The starting design is a nanobody that sits against a largely helical surface of its target, a bacterial HTH cro/C1-type domain-containing protein.

Target sequence: MEKKRLHPVHPGEVLLEEFLKPMGFSQNRVAFNIGVPPRRINESVFQKRRITADTALRLARFFGTSPEFWLGLQAQYDLDVTSDELGERLEREVKEYTKIV

Starting nanobody: QVQLVESGGGLVQAGGSLRLSCAASGSTFSNFNVGWYRQAPGKQRELVAAILPNGVTNYADSVKGRFTISRGNAKNTVYLQMNSLSVEDTAVYYCAAMYPSPLSVYSRESLKNYWGQGTQVTVSS

This is the structural model for those sequences.
């Protein structure tokens, strides 16, 4: 009966919980090292800012990820949030293409 | 599959030094975020030091100036040089590594964390 949706995971949460906290880096230190204003990192961590390609390239170079890691997380977050906002509207407004079984 | 093995722990008198090693088998460490963590009995595991692939380091306040994390010339080893040890440094020390850029690039779950089994450091007064 009861179904639980996973909470959408913002890339800023991943940055904070998987990179900053485990390694003890402050937001200010990261911002300095990747050449962006501290506000950009702070707003990403508080999920008020998207991670753009510019930020993804900078984070990837500093932390050793791919840029696609950050952009992929952002894309998945956008899909999750939009899917939640749409709810049943998507199914009402757009008919599904019927697959041959 | 990466296996991490810590070594260099043991018993040491207060004021002494130890050098811990973390060796990876089956892969190199050069592209890993690597950290040393410690856990004393009854306490939570805490970060001691971390080193990024680009060589940037970070230290817990309690160990700054006394401990140094570094990468060995071999691409598969990370060291923790511990100087001026005190009884409060007694703990099991763990090496942990995260490979932040696997081929699976679009998921938080693609961040694989590898942990060693730990090495005991005991500082006697």
């Amino acid at each position: 009966m009861e179904k639980k949706r996973l909470h959408p995971v913002h890339p800023g949460e991943v940055l904070l919980e998987e990179f900053l906290k485990p390694m003890g880096f402050s937001q200010n230190r990261v911002a300095f090292n990747i050449g962006v204003p501290p506000r950009r990192i702070n707003e990403s961590v508080f999920q008020k800012r998207r991670i753009t390609a510019d930020t993804a390239l900078r984070l990837a170079r500093f932390f050793g990820t791919s840029p696609e890691f950050w952009l992929g997380l952002q894309a998945q977050y956008d899909l999750d949030v939009t899917s939640d906002e749409l709810g049943e509207r998507l199914e009402r407004e757009v008919k599904e293409y019927t697959k041959i079984v | 599959q990466v296996q991490l093995v810590e070594s260099g722990g043991g018993l040491v008198q207060a004021g002494g030094s130890l050098r811990l090693s973390c060796a990876a088998s089956g892969s190199t460490f050069s592209n890993f975020n690597v950290g040393w963590y410690r856990q004393a009995p009854g306490k939570q595991r805490e970060l001691v030091a971390a080193i990024l692939p680009n060589g940037v380091t970070n230290y817990a306040d309690s160990v700054k100036g006394r401990f140094t994390i570094s990468r060995g010339n071999a691409k598969n080893t990370v060291y923790l040089q511990m100087n001026s040890l005190s009884v409060e440094d007694t703990a099991v020390y763990y090496c942990a590594a995260m490979y932040p850029s696997p081929l699976s690039v679009y998921s938080r779950e693609s961040l694989k964390n590898y942990w060693g089994q730990g090495t005991q450091v005991t500082v006697s007064s």

Every structure and change in binding described here is computed, not measured.

The binder's CDR2 lies across target Phe25, Arg29, Phe62 and Phe63, while its framework meets target Pro22 and Met23. CDR3 reaches target Phe19, the acidic pair Glu13 and Glu18, and the stretch from Gly64 to Gly72. Substitutions are always in the binder. Each variant is compared with the best design so far, called the reference, which at first is the starting design.

Binder Arg108 forms salt bridges with target Glu13 and Glu18 and rests against Val14. Is Arg108Gly expected to enhance or reduce affinity?

Prediction: It is expected to reduce it. No reliable pose emerges, but losing both the charge and the long side chain is a plausible cause.

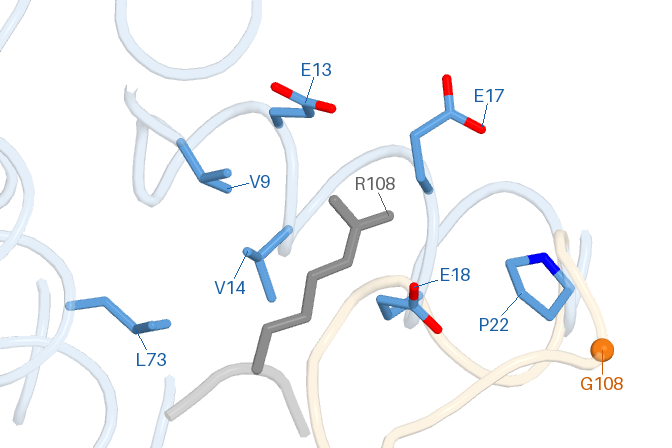
Arg108Gly overlaid on the reference pose near target Glu13, Val14 and Glu18, with the old residue gray, the new one orange and the target's residues blue. These views use one predicted model apiece and draw its polar contacts as dashes; some don't hold up in repeat predictions, and the text doesn't count them.

Binder Ser101 only grazes target Ser66. Would a Ser101Asn variant bind better or worse than the reference?

Prediction: Neither; modelled binding is about the same. Asn101 finds no lasting partner, which suggests that the position contributes little directly. Binder Arg108 loses its bridge to target Glu13 and its packing against Glu18, at no evident cost.

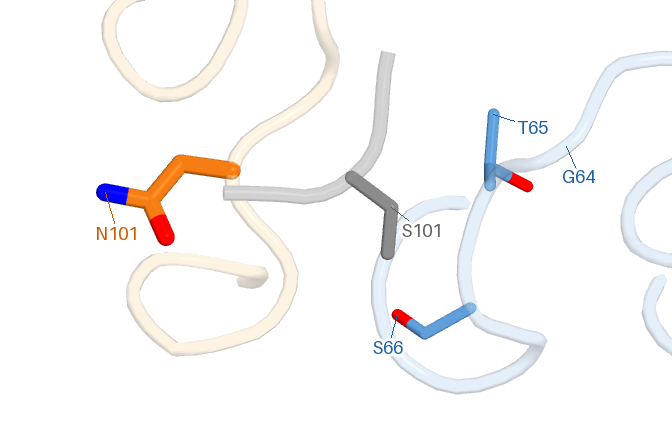
Ser101Asn beside target Gly64, Thr65 and Ser66.

What is the verdict on Arg108Glu, which reverses the charge facing target Glu13 and Glu18?

Prediction: Unfavourable, with far weaker computed binding. The variant cannot be placed with confidence. The two target carboxylates probably repel a third.

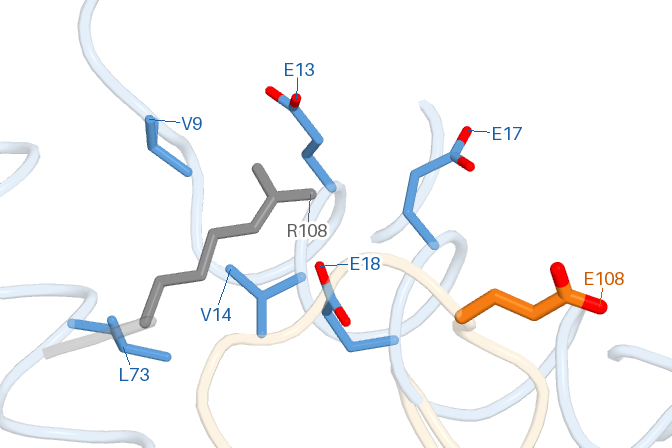
Arg108Glu overlaid on the reference pose near target Glu13, Glu17 and Glu18.

Binder Tyr106 lies against target Glu68 and Gly72. Should Tyr106Gly raise or lower affinity?

Prediction: It is expected to lower it, and the pose becomes uncertain. A glycine such as target Gly72 leaves a flat spot on a helix that a ring can cover. Removing the ring likely forfeits that fit and may loosen CDR3.

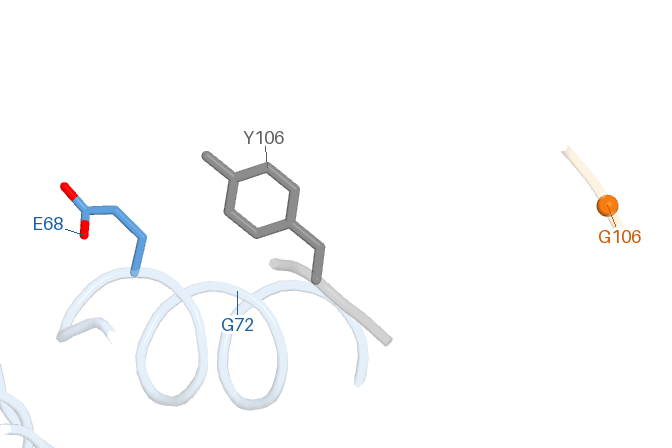
Tyr106Gly overlaid on the reference pose beside target Glu68 and Gly72.

Arg108Trp puts a large aromatic group where arginine pairs with target Glu13 and Glu18. Does this variant bind better or worse?

Prediction: Much worse; modelled binding drops sharply. There is no dependable pose to inspect, but a rigid, neutral ring system presumably suits this acidic patch poorly.

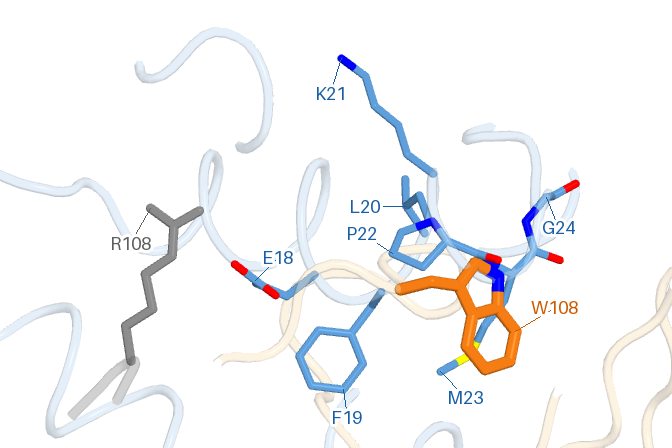
Arg108Trp overlaid on the reference pose, with target Glu18, Phe19, Pro22 and Met23.

Binder Pro100 rests on target Gly64 and Thr65, and Arg108 holds its salt bridges. What is the verdict on Pro100Val together with Arg108Pro?

Prediction: Neutral. Computed binding is about unchanged, so the starting design remains the reference. Val100 reaches target Phe19, Thr65 and Phe69, while Pro108 makes no consistent contact and binder Tyr106 leaves target Gly72. A gain at one position may be masking a loss at the other, though this pair alone cannot establish that.

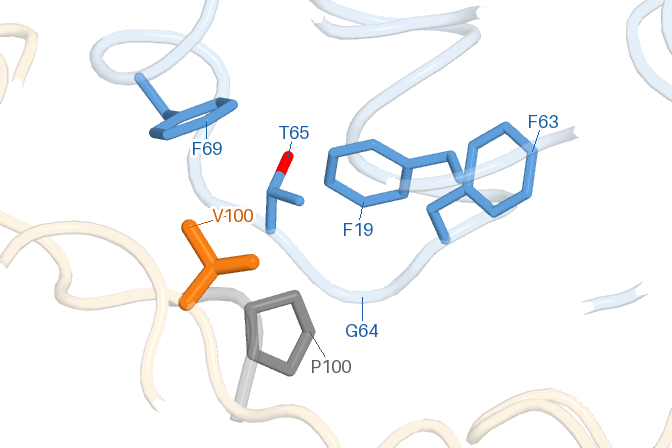
Pro100Val in the double variant, with target Phe19, Thr65 and Phe69.

Binder Asn54 hydrogen-bonds to the backbone of target Phe62. Is Asn54Asp affinity-enhancing or affinity-reducing?

Prediction: It is expected to be strongly reducing, with no trustworthy pose. Aspartate has nearly the same shape as asparagine, but cannot donate a hydrogen bond to a backbone carbonyl. Its charge is probably also costly beside a nonpolar surface.

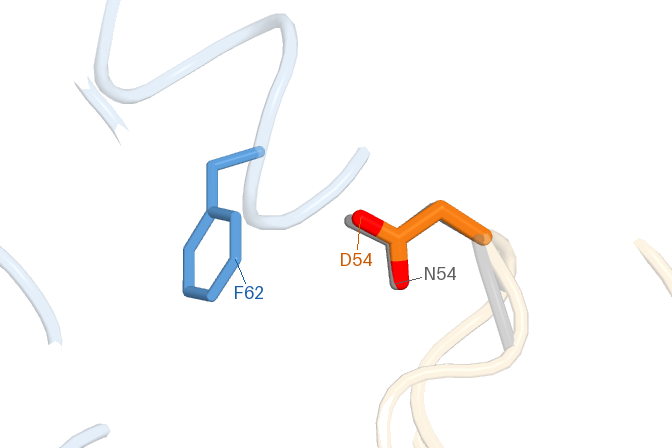
Asn54Asp overlaid on the reference pose beside target Phe62.

Asn54Thr with Arg108Tyr replaces both the amide bonded to target Phe62 and the charge paired with Glu13 and Glu18. Would this variant bind better or worse?

Prediction: Far worse; predicted binding falls steeply and the pose is unresolved. Both polar interactions may be lost, but the blame cannot be divided between the substitutions.

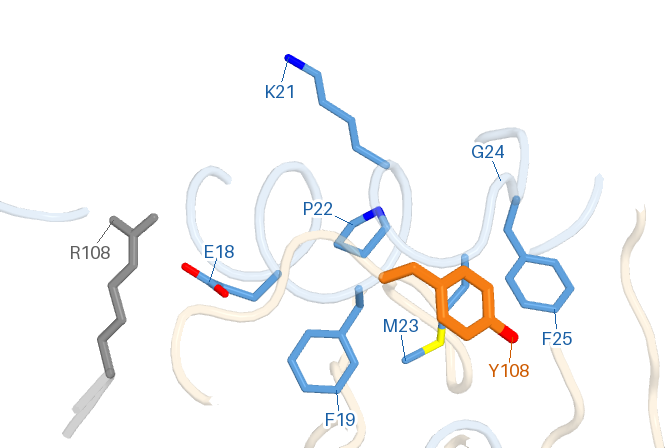
Arg108Tyr in the double variant, overlaid on the reference pose, with target Glu18, Phe19, Pro22 and Met23.

What about Pro100Val alone, replacing the proline that lies on target Gly64 and Thr65?

Prediction: Favourable. Modelled binding improves, and this variant becomes the reference. Val100 keeps target Thr65 and exchanges Gly64 for Phe69, whose ring is probably a better partner for a branched, nonpolar side chain. Binder Pro53 also gains target Phe63, while binder Arg108 loses its packing against target Glu18. The result suggests that valine offsets a cost of Arg108Pro in the earlier pair.

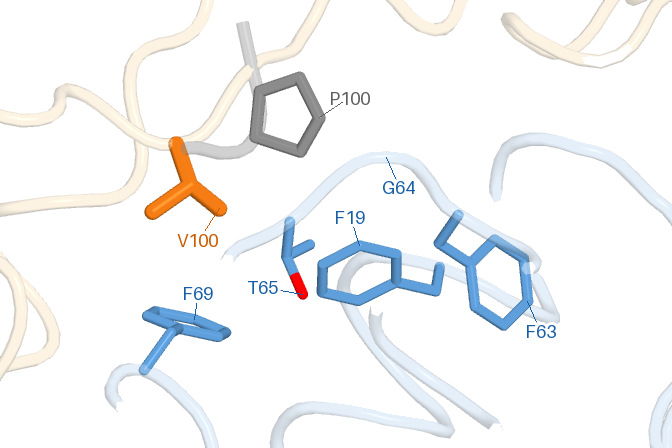
Pro100Val among target Phe19, Gly64, Thr65 and Phe69.

Binder Ser101 now has no regular partner, while Leu111 touches target Glu18, Phe19 and Phe69. Do Ser101Glu and Leu111Ile together enhance or reduce affinity?

Prediction: They are expected to enhance it, and both join the reference. Glu101 makes no stable contact, Ile111 keeps target Glu18 and Phe69 but not Phe19, and binder Tyr37 loses its packing against target Pro22. These contacts do not explain the gain, and neither substitution can be credited alone.

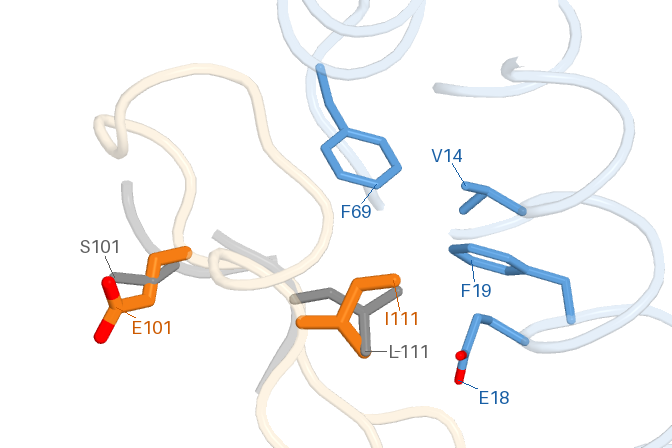
Leu111Ile and Ser101Glu, with target Val14, Glu18, Phe19 and Phe69.

Binder Ser107 just brushes target Phe69 and Leu73. Does Ser107Thr bind better or worse than the reference?

Prediction: Neither; computed binding is about level. Threonine touches the same residues just as lightly, so its extra methyl group apparently adds little.

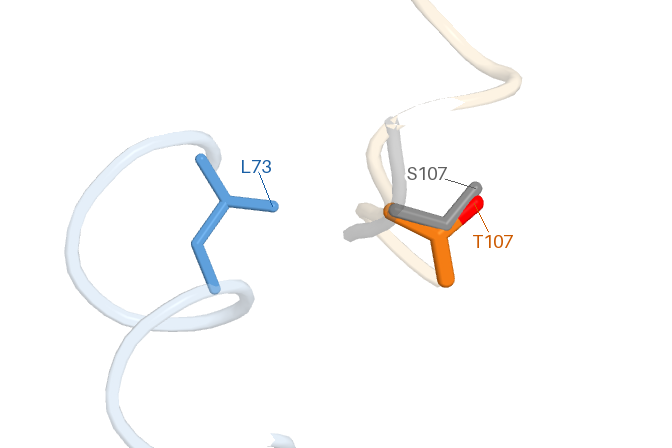
Ser107Thr near target Leu73.

Binder Val56 sits against target Phe25 and Phe62. What is the verdict on Val56Met?

Prediction: Neutral, with little change in predicted binding. Methionine keeps both rings and extends to target Arg29. Valine may already cover the surface that matters.

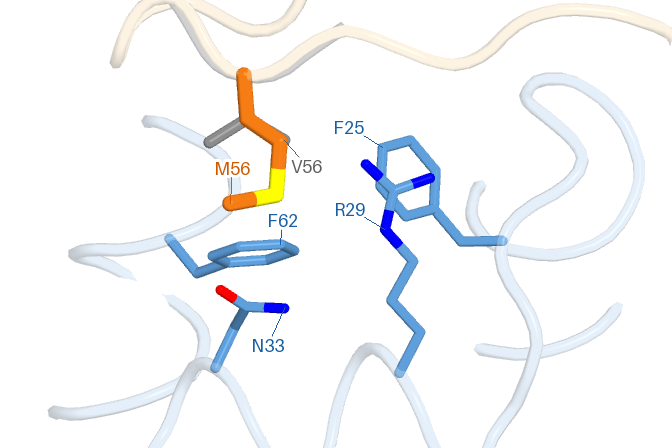
Val56Met with target Phe25, Arg29 and Phe62.

Binder Asn33 touches target Met23 and hydrogen-bonds to the Phe63 backbone, while binder Ser107 skims target Phe69 and Leu73. Should Asn33Met with Ser107Val raise or lower affinity?

Prediction: It is expected to do neither, and the reference stands. Met33 contacts target Phe19, Met23 and Phe63, and Val107 contacts target Phe69, Gly72 and Leu73. Among other shifts, the hydrogen bond from position 33 disappears, as does the bridge from binder Arg108 to target Glu13. Added packing may simply balance the lost polar contacts.

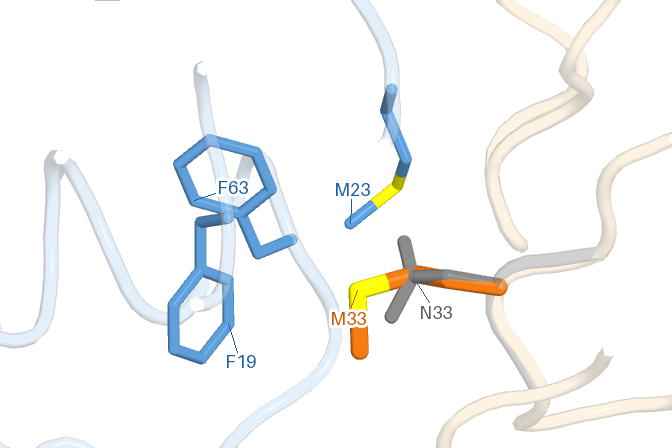
Binder substitution Asn33Met, with target Phe19, Met23 and Phe63.

Binder Pro102 has no persistent contact with the target. Would Pro102Ser bind better or worse?

Prediction: Neither; modelled binding hardly moves. Serine also finds no partner, and the loop seems not to need proline's rigidity here.

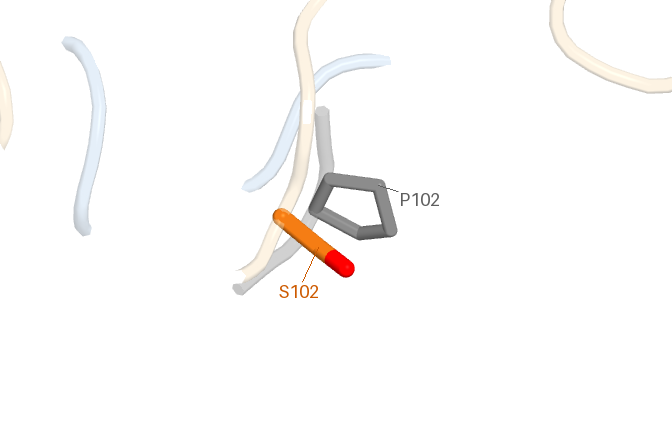
Pro102Ser, with no target residue close enough to draw.

Binder Leu103 likewise lacks a steady partner. What is the verdict on Leu103Ser?

Prediction: Favourable. Computed binding improves, and the substitution is carried forward. Ser103 does not engage the target either. However, binder Tyr106 gains a hydrogen bond to target Ser66 and binder Asn54 recovers its bond to the target Phe62 backbone, while binder Ser110 leaves target Phe69. The effect is probably indirect, with a small polar residue letting CDR3 settle differently.

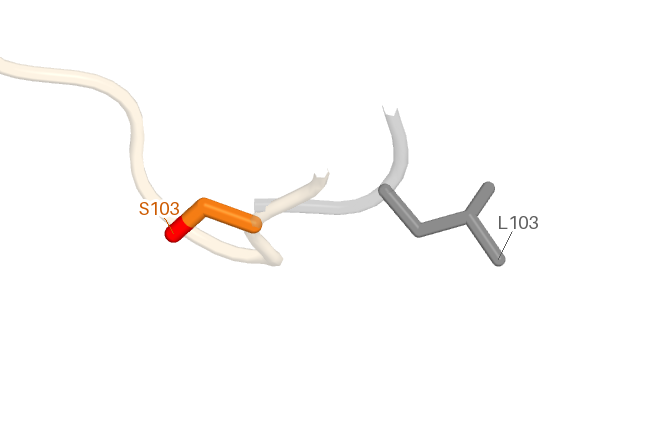
Leu103Ser with the previous binder overlaid on the new pose, and no target residue close enough to draw.

Binder Asn58 hydrogen-bonds to target Arg29 and the backbones of Met23 and Gly24, and leans on Phe25. Does Asn58Ser bind better or worse?

Prediction: Neither; predicted binding is similar, so asparagine stays. Serine retains only the bond to target Met23 and the contact with Phe25, which suggests that the other bonds add little.

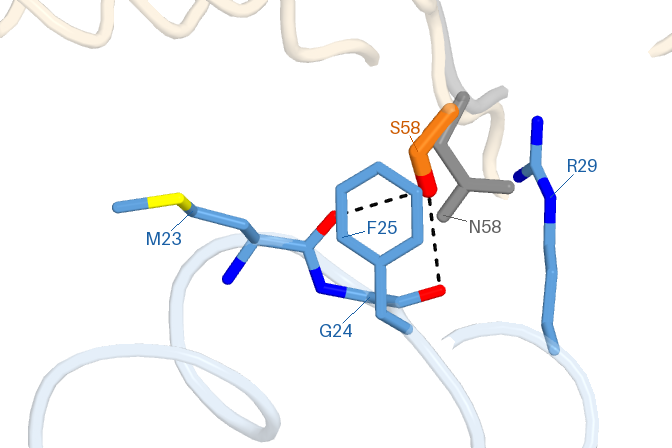
Asn58Ser with target Met23, Gly24, Phe25 and Arg29.

The best design overall carries Pro100Val, Ser101Glu, Leu103Ser and Leu111Ile. Its interface is confidently modelled, and it is predicted to bind far better than the starting design.

Final nanobody: QVQLVESGGGLVQAGGSLRLSCAASGSTFSNFNVGWYRQAPGKQRELVAAILPNGVTNYADSVKGRFTISRGNAKNTVYLQMNSLSVEDTAVYYCAAMYVEPSSVYSRESIKNYWGQGTQVTVSS

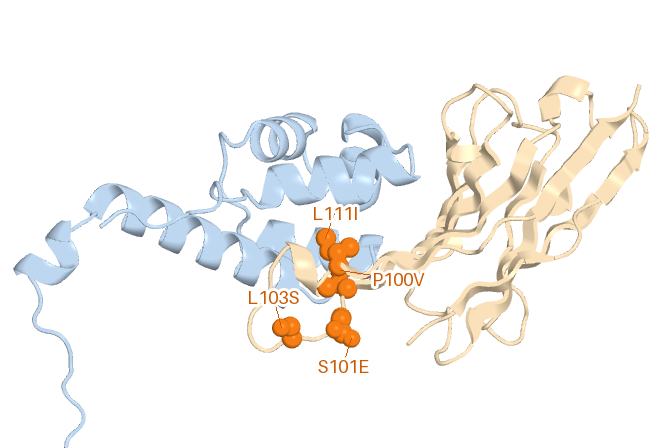
The final complex, with the target pale blue, the binder pale orange and the side chains that differ from the start as orange spheres.

What, then, does this target want from a binder? The predictions favour nonpolar cover for its methionine and phenylalanines. Binder Leu47 and Ala50 meet target Met23, and binder Leu52, Pro53 and Val56 share target Phe25, Phe62 and Phe63. In CDR3, Met98 meets target Phe19, while Val100 and Ile111 meet target Phe69. Valine is preferred to proline at 100, but larger side chains at 56 and 107 bring no clear benefit.

Around that core, the predictions favour arginine at binder position 108 for target Glu13 and Glu18, a hydrogen-bond donor like asparagine at 54, and tyrosine's ring at 106. Away from direct contact, they prefer serine to leucine at 103. They argue against an acid at 54 or 108, a bulky aromatic at 108, and glycine at 106 or 108.